# Editing a minibinder against an Acinetobacter diguanylate cyclase

The target is a diguanylate cyclase from Acinetobacter, or possibly one domain of it.

Target sequence: MEFYTKIPCGIPEHTLNEYHRQTFENLAHTDSLTGLNNRRCFEYLVQQLSQKNLNQPVPISLLVFDVDHFKQINDRYGHDVGDQVLQMIAQATRNEMRRHDVLARYGGEEFIACLTETSLDDALKIAERLRHKIENIMVNLEHGHRLDFTVSIGAAILESSETDLMALIKQADIALYQAKANGRN

Starting minibinder: MNTLYLVLANKKKDGKKYFIIYAVLVDPDGNVLKKEELARVEYDDDDDDLEEKAKKLFKKARKILKKQ

Predicted complex (target, then binder):
């Protein structure tokens, strides 16, 4: 299944002309490099989840992660290698996600996952698997050089149904920023 | 090789809302070995400095960790 099939905006499939227009607009909601949801689409989907969660609350966790030293990778190896790194992270992350989880490239080197029906403890298991999987990625470059890289992960948890899930996104981004300040990886 | 996470939680208790920072130690399989509240701060949704409150709370939590 193509990652484009994670349709972020709930397209009505029975309306032919409207479907073609909505499909074009929905494709503008994905990140062309990685095929993940872009920031705008992620926020829309999470808002929909927030509305459902008010009616039937379940534990929801957010993971925000960012490539350590990404500028240095681009500076030393060029933007084509940096783009490859982003694509490899996207693939590794998608493989760890379930169908109902929402994954996006949220910024240039920043990724976010909304893990539905996932407690903090389970979210940290996923985070550790992802961190180790990425840490073990090896990019073979020209002339026998190889590149490895790491990510830093921030986590946030919705412990009360009365808390807005969109506010949690901002808080997860703050947690990521502090993880980077604490020495990354 | 255990990993320490700093986790920001939102919690409501007795009509009041809080930002809470937990230190969560996990083993390489992701199992939680220890979870400790380091710091909290009360907030109001109408506060125009919520981001700064969260940032200050993280700084407070890091200072507590350094003393350990």

Every structure and outcome here is a computed prediction, and none has been measured.

## 1. Binder Val7 and Asp27

With tryptophan in place of Val7 and valine in place of Asp27, the mutant scores far below the starting design, which remains the current lead. Val7, on the binder's first strand, rests against the target's Leu120, while the loop residue Asp27 only grazes the target's Glu128. The mutant has no reliable predicted placement. A bulky indole may not fit where valine sits, though the paired edits leave the cause open.

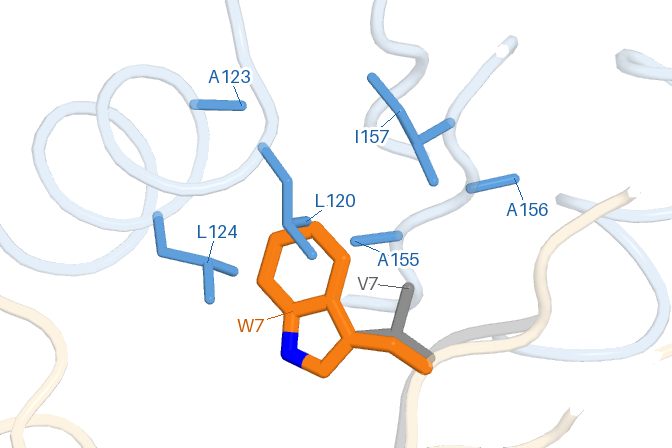
Tryptophan in place of Val7, overlaid on the earlier pose near target Leu120, Leu124 and Ala155, with the old side chain gray, the new one orange and the target's residues blue. In every panel, a dashed line is a polar contact in that particular model; the discussion ignores those that don't recur across predictions.

## 2. Binder Asp27

Tyrosine in place of Asp27 scores level with the current lead and is not kept. Like aspartate, it merely brushes the target's Glu128. Elsewhere, binder Leu8 gains a backbone hydrogen bond to target Ala155, and binder Lys11 meets target Glu159, without evident benefit. This tolerance at position 27 points toward tryptophan as the earlier problem, although valine is never tried here alone.

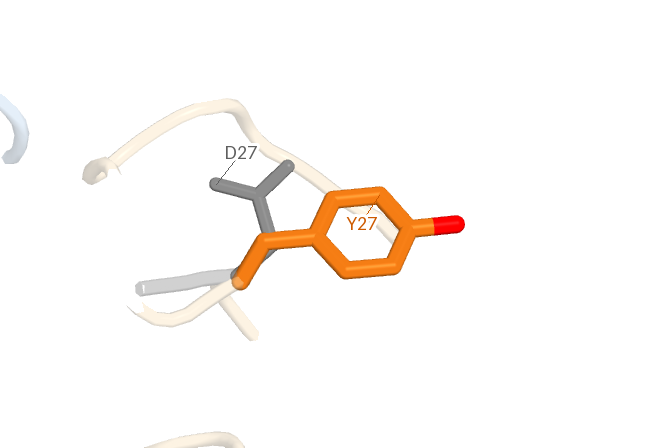
Tyrosine in place of Asp27, with no target residue near enough to draw.

## 3. Binder Tyr5 and Lys55

Asparagine in place of Tyr5, together with glutamine in place of Lys55, scores far below the current lead. On the first strand, Tyr5 lies against the target's Leu124, Ala127 and Glu128 and hydrogen-bonds to that glutamate. Lys55, in the binder's helix, hardly reaches target Ile174. The mutant cannot be placed with confidence and is dropped. Losing the ring is the likelier cause, since asparagine covers much less nonpolar surface.

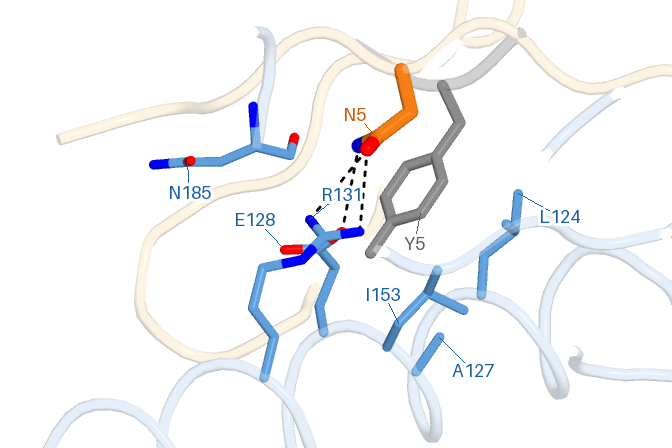
Asparagine in place of Tyr5, near target Leu124, Ala127 and Glu128.

## 4. Binder Glu51

Methionine in place of Glu51 scores about even with the current lead, which stays. Both side chains reach from the binder's helix to the target's Ile174. Methionine might seem the better neighbor for isoleucine, but glutamate's methylene groups may already supply what this contact needs.

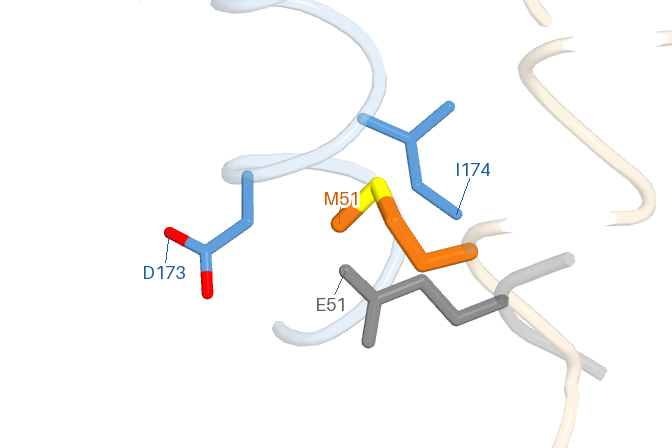
Methionine in place of Glu51, beside target Asp173 and Ile174.

## 5. Binder Thr3

Arginine in place of Thr3 scores far above the current lead and takes over. Threonine, near the start of the first strand, hydrogen-bonds to the target's Arg131. Arginine instead forms a salt bridge with target Glu128, hydrogen-bonds to the backbone of target Asn185 and lies along Arg131. That brings like charges together, but the new polar partners apparently outweigh the repulsion.

Other contacts shift too. Binder Leu6 meets target Gln178 and binder Ala9 meets target Glu159, while binder Asn10 loses its hydrogen bond to target Gln171. The backbone bond from binder Leu8 to target Ala155 also appears, but it did so in mutants 2 and 4 without a gain.

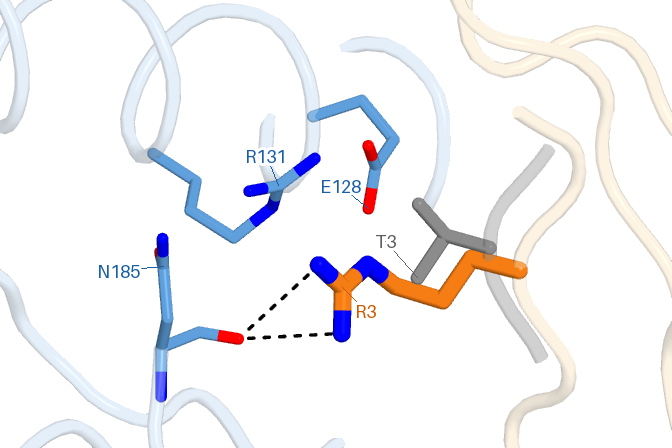
Arginine in place of Thr3, with target Glu128, Arg131 and Asn185.

## 6. Binder Leu6 and Val7

This mutant has glutamate in place of Leu6 and isoleucine in place of Val7, and it scores far below the current lead. In the lead, Leu6 touches the target's Gln178, and Val7 nestles among the target's Leu120, Ala155 and Ala156. No dependable pose emerges after the edits, so neither is kept. Glutamate may put a charge in a sheltered spot, or isoleucine's extra carbon may crowd a snug site.

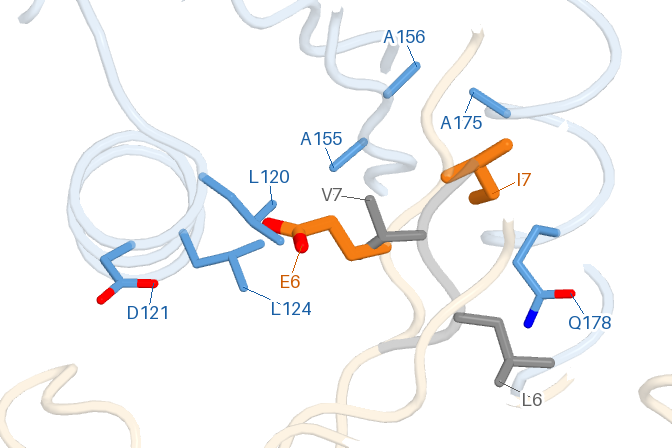
Glutamate in place of Leu6 and isoleucine in place of Val7, overlaid on the earlier pose near target Leu120, Ala155, Ala156 and Gln178.

## 7. Binder Ala9

Lysine in place of Ala9 scores far below the current lead and is discarded. Alanine touches the target's Glu159, whereas lysine forms a salt bridge with it and also reaches target Ile157. Those contacts look attractive, but the neighbors pay: binder Asn10 loses its backbone hydrogen bond to Glu159, binder Val7 leaves target Ala155, and binder Leu6 leaves target Gln178. The long side chain seems to disturb the seating of the first strand, at a cost the salt bridge cannot cover.

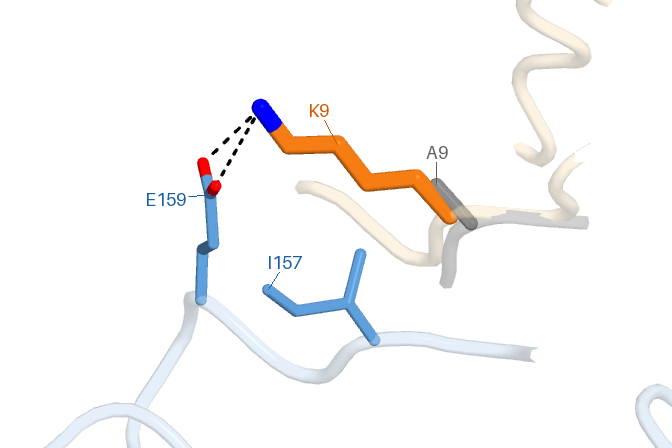
Lysine in place of Ala9, beside target Ile157 and Glu159.

## 8. Binder Asn10

With alanine in place of Asn10, the design scores above the current lead and replaces it. Both residues make backbone hydrogen bonds to the target's Ile157 and Glu159. Asparagine's side chain touches target Thr163, while alanine's methyl meets target Leu168. A small nonpolar group plausibly suits this spot better than an amide that must shed water to enter it. Elsewhere, binder Tyr43 reaches target Ala167 and binder Phe58 meets target Ala175, while binder Leu6 slips away from target Gln178.

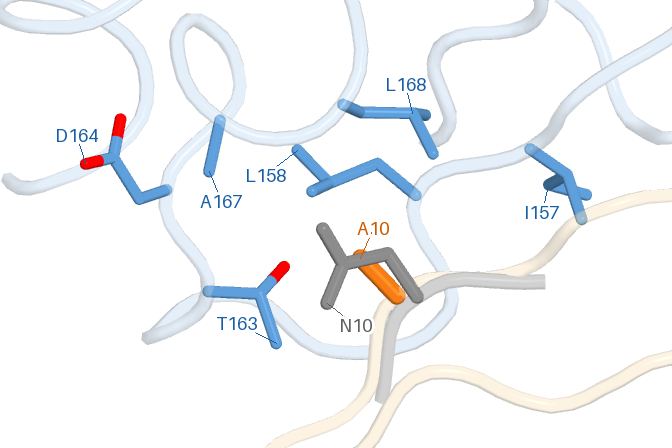
Alanine in place of Asn10, with target Ile157, Thr163 and Leu168.

## 9. Binder Val32 and Ala54

Threonine in place of Val32 and valine in place of Ala54 together score above the current lead, and both are carried forward. In its loop, Val32 simply leans on the target's Asp121, whereas the similarly shaped threonine offers a hydroxyl that hydrogen-bonds to it. In the helix, Ala54 touches target Gln171, and the larger valine also reaches target Ile174. Binder Tyr43 loses its contact with target Ala167. Each edit makes chemical sense, but neither is tested alone, so the credit belongs to the pair.

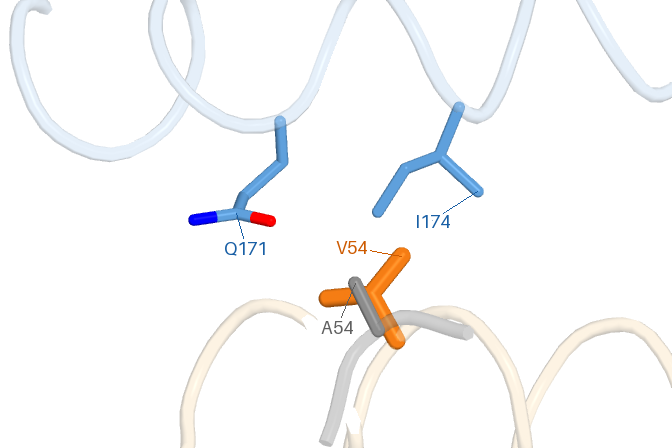
Valine in place of Ala54, beside target Gln171 and Ile174.

## 10. Binder Tyr5 and Val26

Given aspartate in place of Tyr5 and lysine in place of Val26, the mutant scores far below the current lead and is set aside. Tyr5 and the second strand's Val26 both cover the target's Leu124 and Glu128, with the tyrosine also hydrogen-bonding to Glu128. The prediction finds no convincing pose for the mutant. Charges are probably poor cover for leucine, and aspartate could also repel the glutamate. As in mutant 3, the loss of Tyr5 is suspect but not isolated.

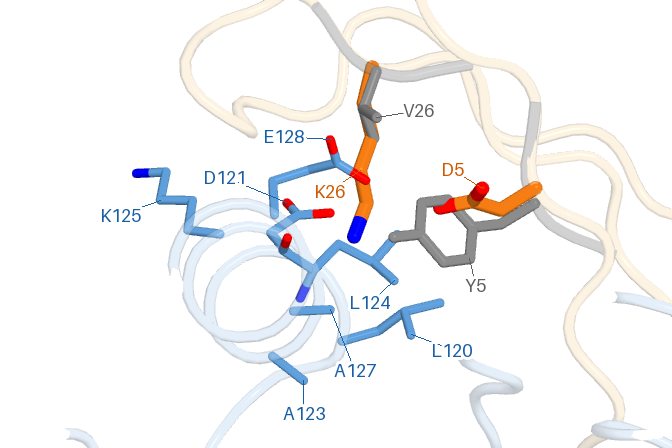
Aspartate in place of Tyr5 and lysine in place of Val26, overlaid on the earlier pose near target Leu124 and Glu128.

## 11. Binder Val7 and Leu8

Tyrosine in place of Val7, paired with glutamate in place of Leu8, scores far below the current lead, which stands. Val7 fits against the target's Leu120, Ala155 and Ala156. Leu8 pairs its backbone with the target strand at Ala155 and Ile157, and its side chain meets target Leu168 and Gln171. The mutant's position on the target is uncertain. Crowding by the ring or burial of the charge could each be responsible. Every larger residue tried at position 7 accompanies a steep drop, though always alongside another edit.

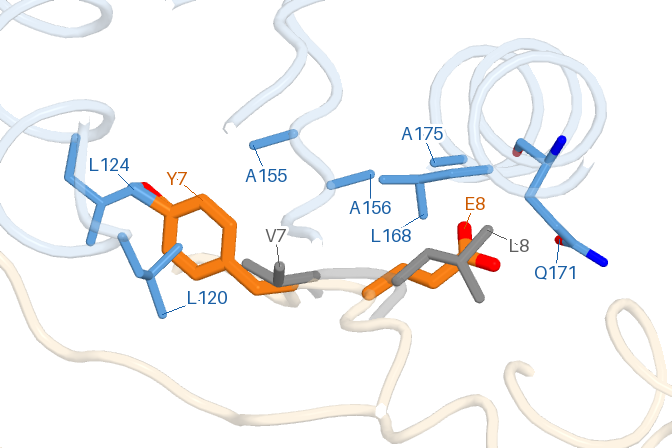
Tyrosine in place of Val7 and glutamate in place of Leu8, near target Leu120, Ala155, Leu168 and Gln171.

## 12. Binder Val54

Isoleucine in place of Val54 scores on a par with the current lead, so valine stays. Both touch the target's Gln171 and Ile174. This helix position evidently has room for another carbon, but that carbon finds no new partner.

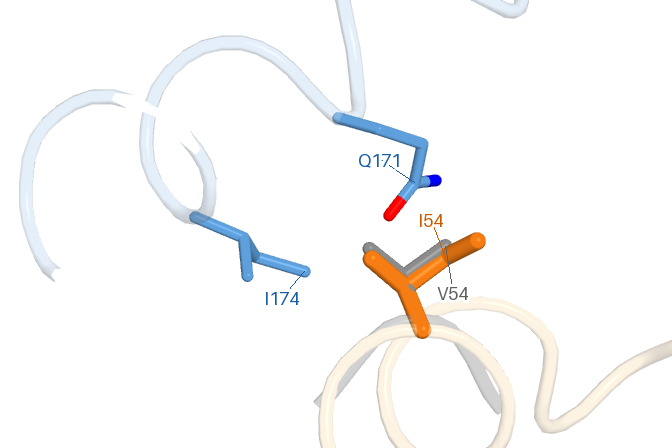
Isoleucine in place of Val54, beside target Gln171 and Ile174.

## 13. Binder Tyr22 and Asp29

With phenylalanine in place of Tyr22 and asparagine in place of Asp29, the mutant scores much the same as the current lead and is not adopted. On the second strand, Tyr22 touches and hydrogen-bonds to the target's Glu159, while phenylalanine, lacking the hydroxyl, scarcely reaches it. Either loop residue at position 29 only skims target Lys125 and Glu128. The tyrosine's hydrogen bond appears dispensable, unless the edits offset each other.

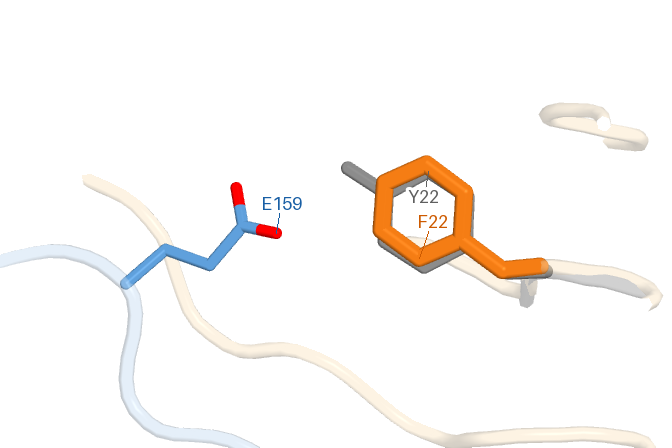
Phenylalanine in place of Tyr22, near target Glu159.

## 14. Binder Ile20

Valine in place of Ile20 scores alongside the current lead, which is retained. Isoleucine, on the second strand, makes only glancing contact with the target's Glu159, and valine has no consistent target contact, so there is little to lose. A new hydrogen bond from binder Arg62 to target Asn182 brings no clear gain.

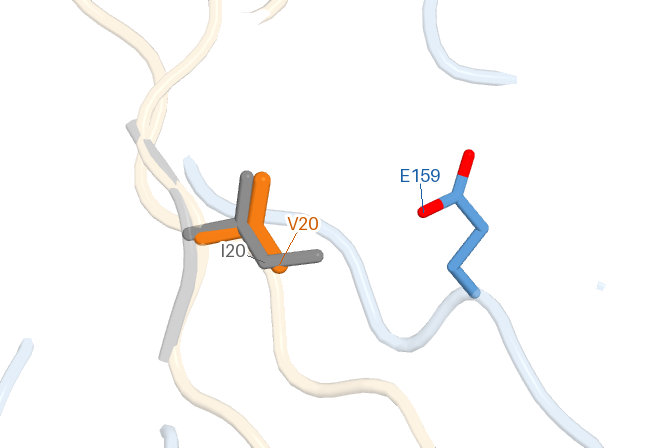
Valine in place of Ile20, near target Glu159.

## 15. Binder Gly30

Glutamine in place of Gly30 scores far below the current lead and is not kept. The loop glycine sits lightly beside the target helix, while glutamine presses against target Lys125 and Glu128. Binder Arg62 gains hydrogen bonds, but binder Pro28 loses its backbone bond to target His132, binder Val26 leaves Glu128, and binder Lys12 loses its salt bridge to target Glu162. Glycine may allow a tight turn or a close approach that glutamine hinders.

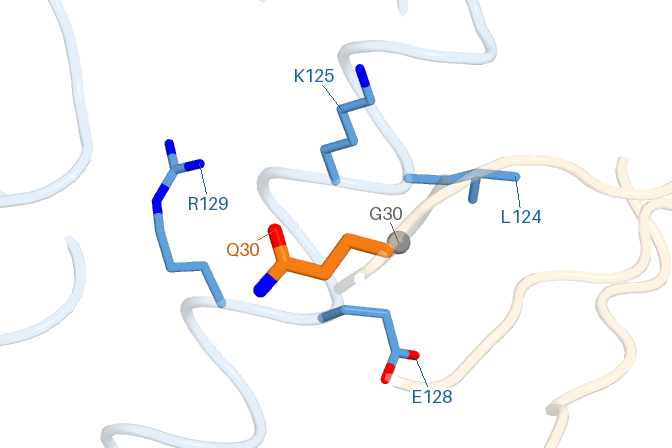
Glutamine in place of Gly30, beside target Leu124, Lys125, Glu128 and Arg129.

## The final design

The best design is mutant 9, which carries Arg3, Ala10, Thr32 and Val54. It scores far above the start, and its interface is predicted with confidence.

Final sequence: MNRLYLVLAAKKKDGKKYFIIYAVLVDPDGNTLKKEELARVEYDDDDDDLEEKVKKLFKKARKILKKQ

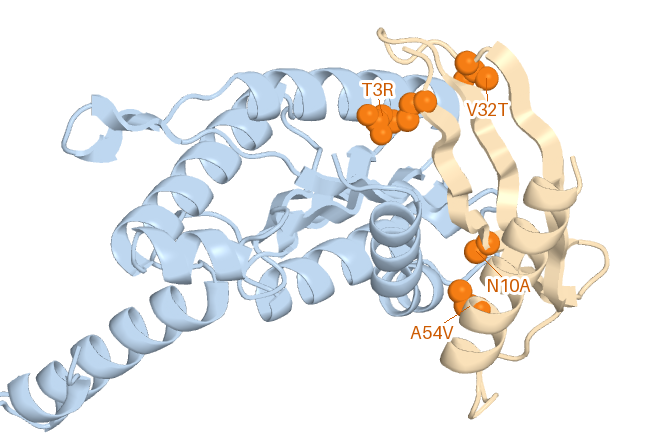
The final complex, with the target pale blue, the binder pale orange and the side chains that differ from the start shown as orange spheres.

## What this target wants

The predictions favor a binder strand that pairs through the backbones of positions 8 and 10 with the target's Ala155, Ile157 and Glu159. Along that strand, single edits support arginine at position 3, reaching target Glu128 and Asn185, and alanine at positions 9 and 10. Paired edits suggest, less firmly, keeping Tyr5 and Val26 over target Leu124, a compact Val7 by target Leu120, and nonpolar leucines at 6 and 8.

Around this core, the modelled interface favors the combination of Thr32, bonding to target Asp121, and a branched nonpolar residue at 54, which joins binder Phe58 against target Ile174. Binder positions 20, 22, 27, 29 and 51 look tolerant of the edits that scored level.

The predictions argue against bulk at binder positions 7 and 9, charges on the nonpolar contacts, and glutamine in place of Gly30. A new side-chain contact is unlikely to help if it disrupts the backbone hydrogen bonds that seat the binder.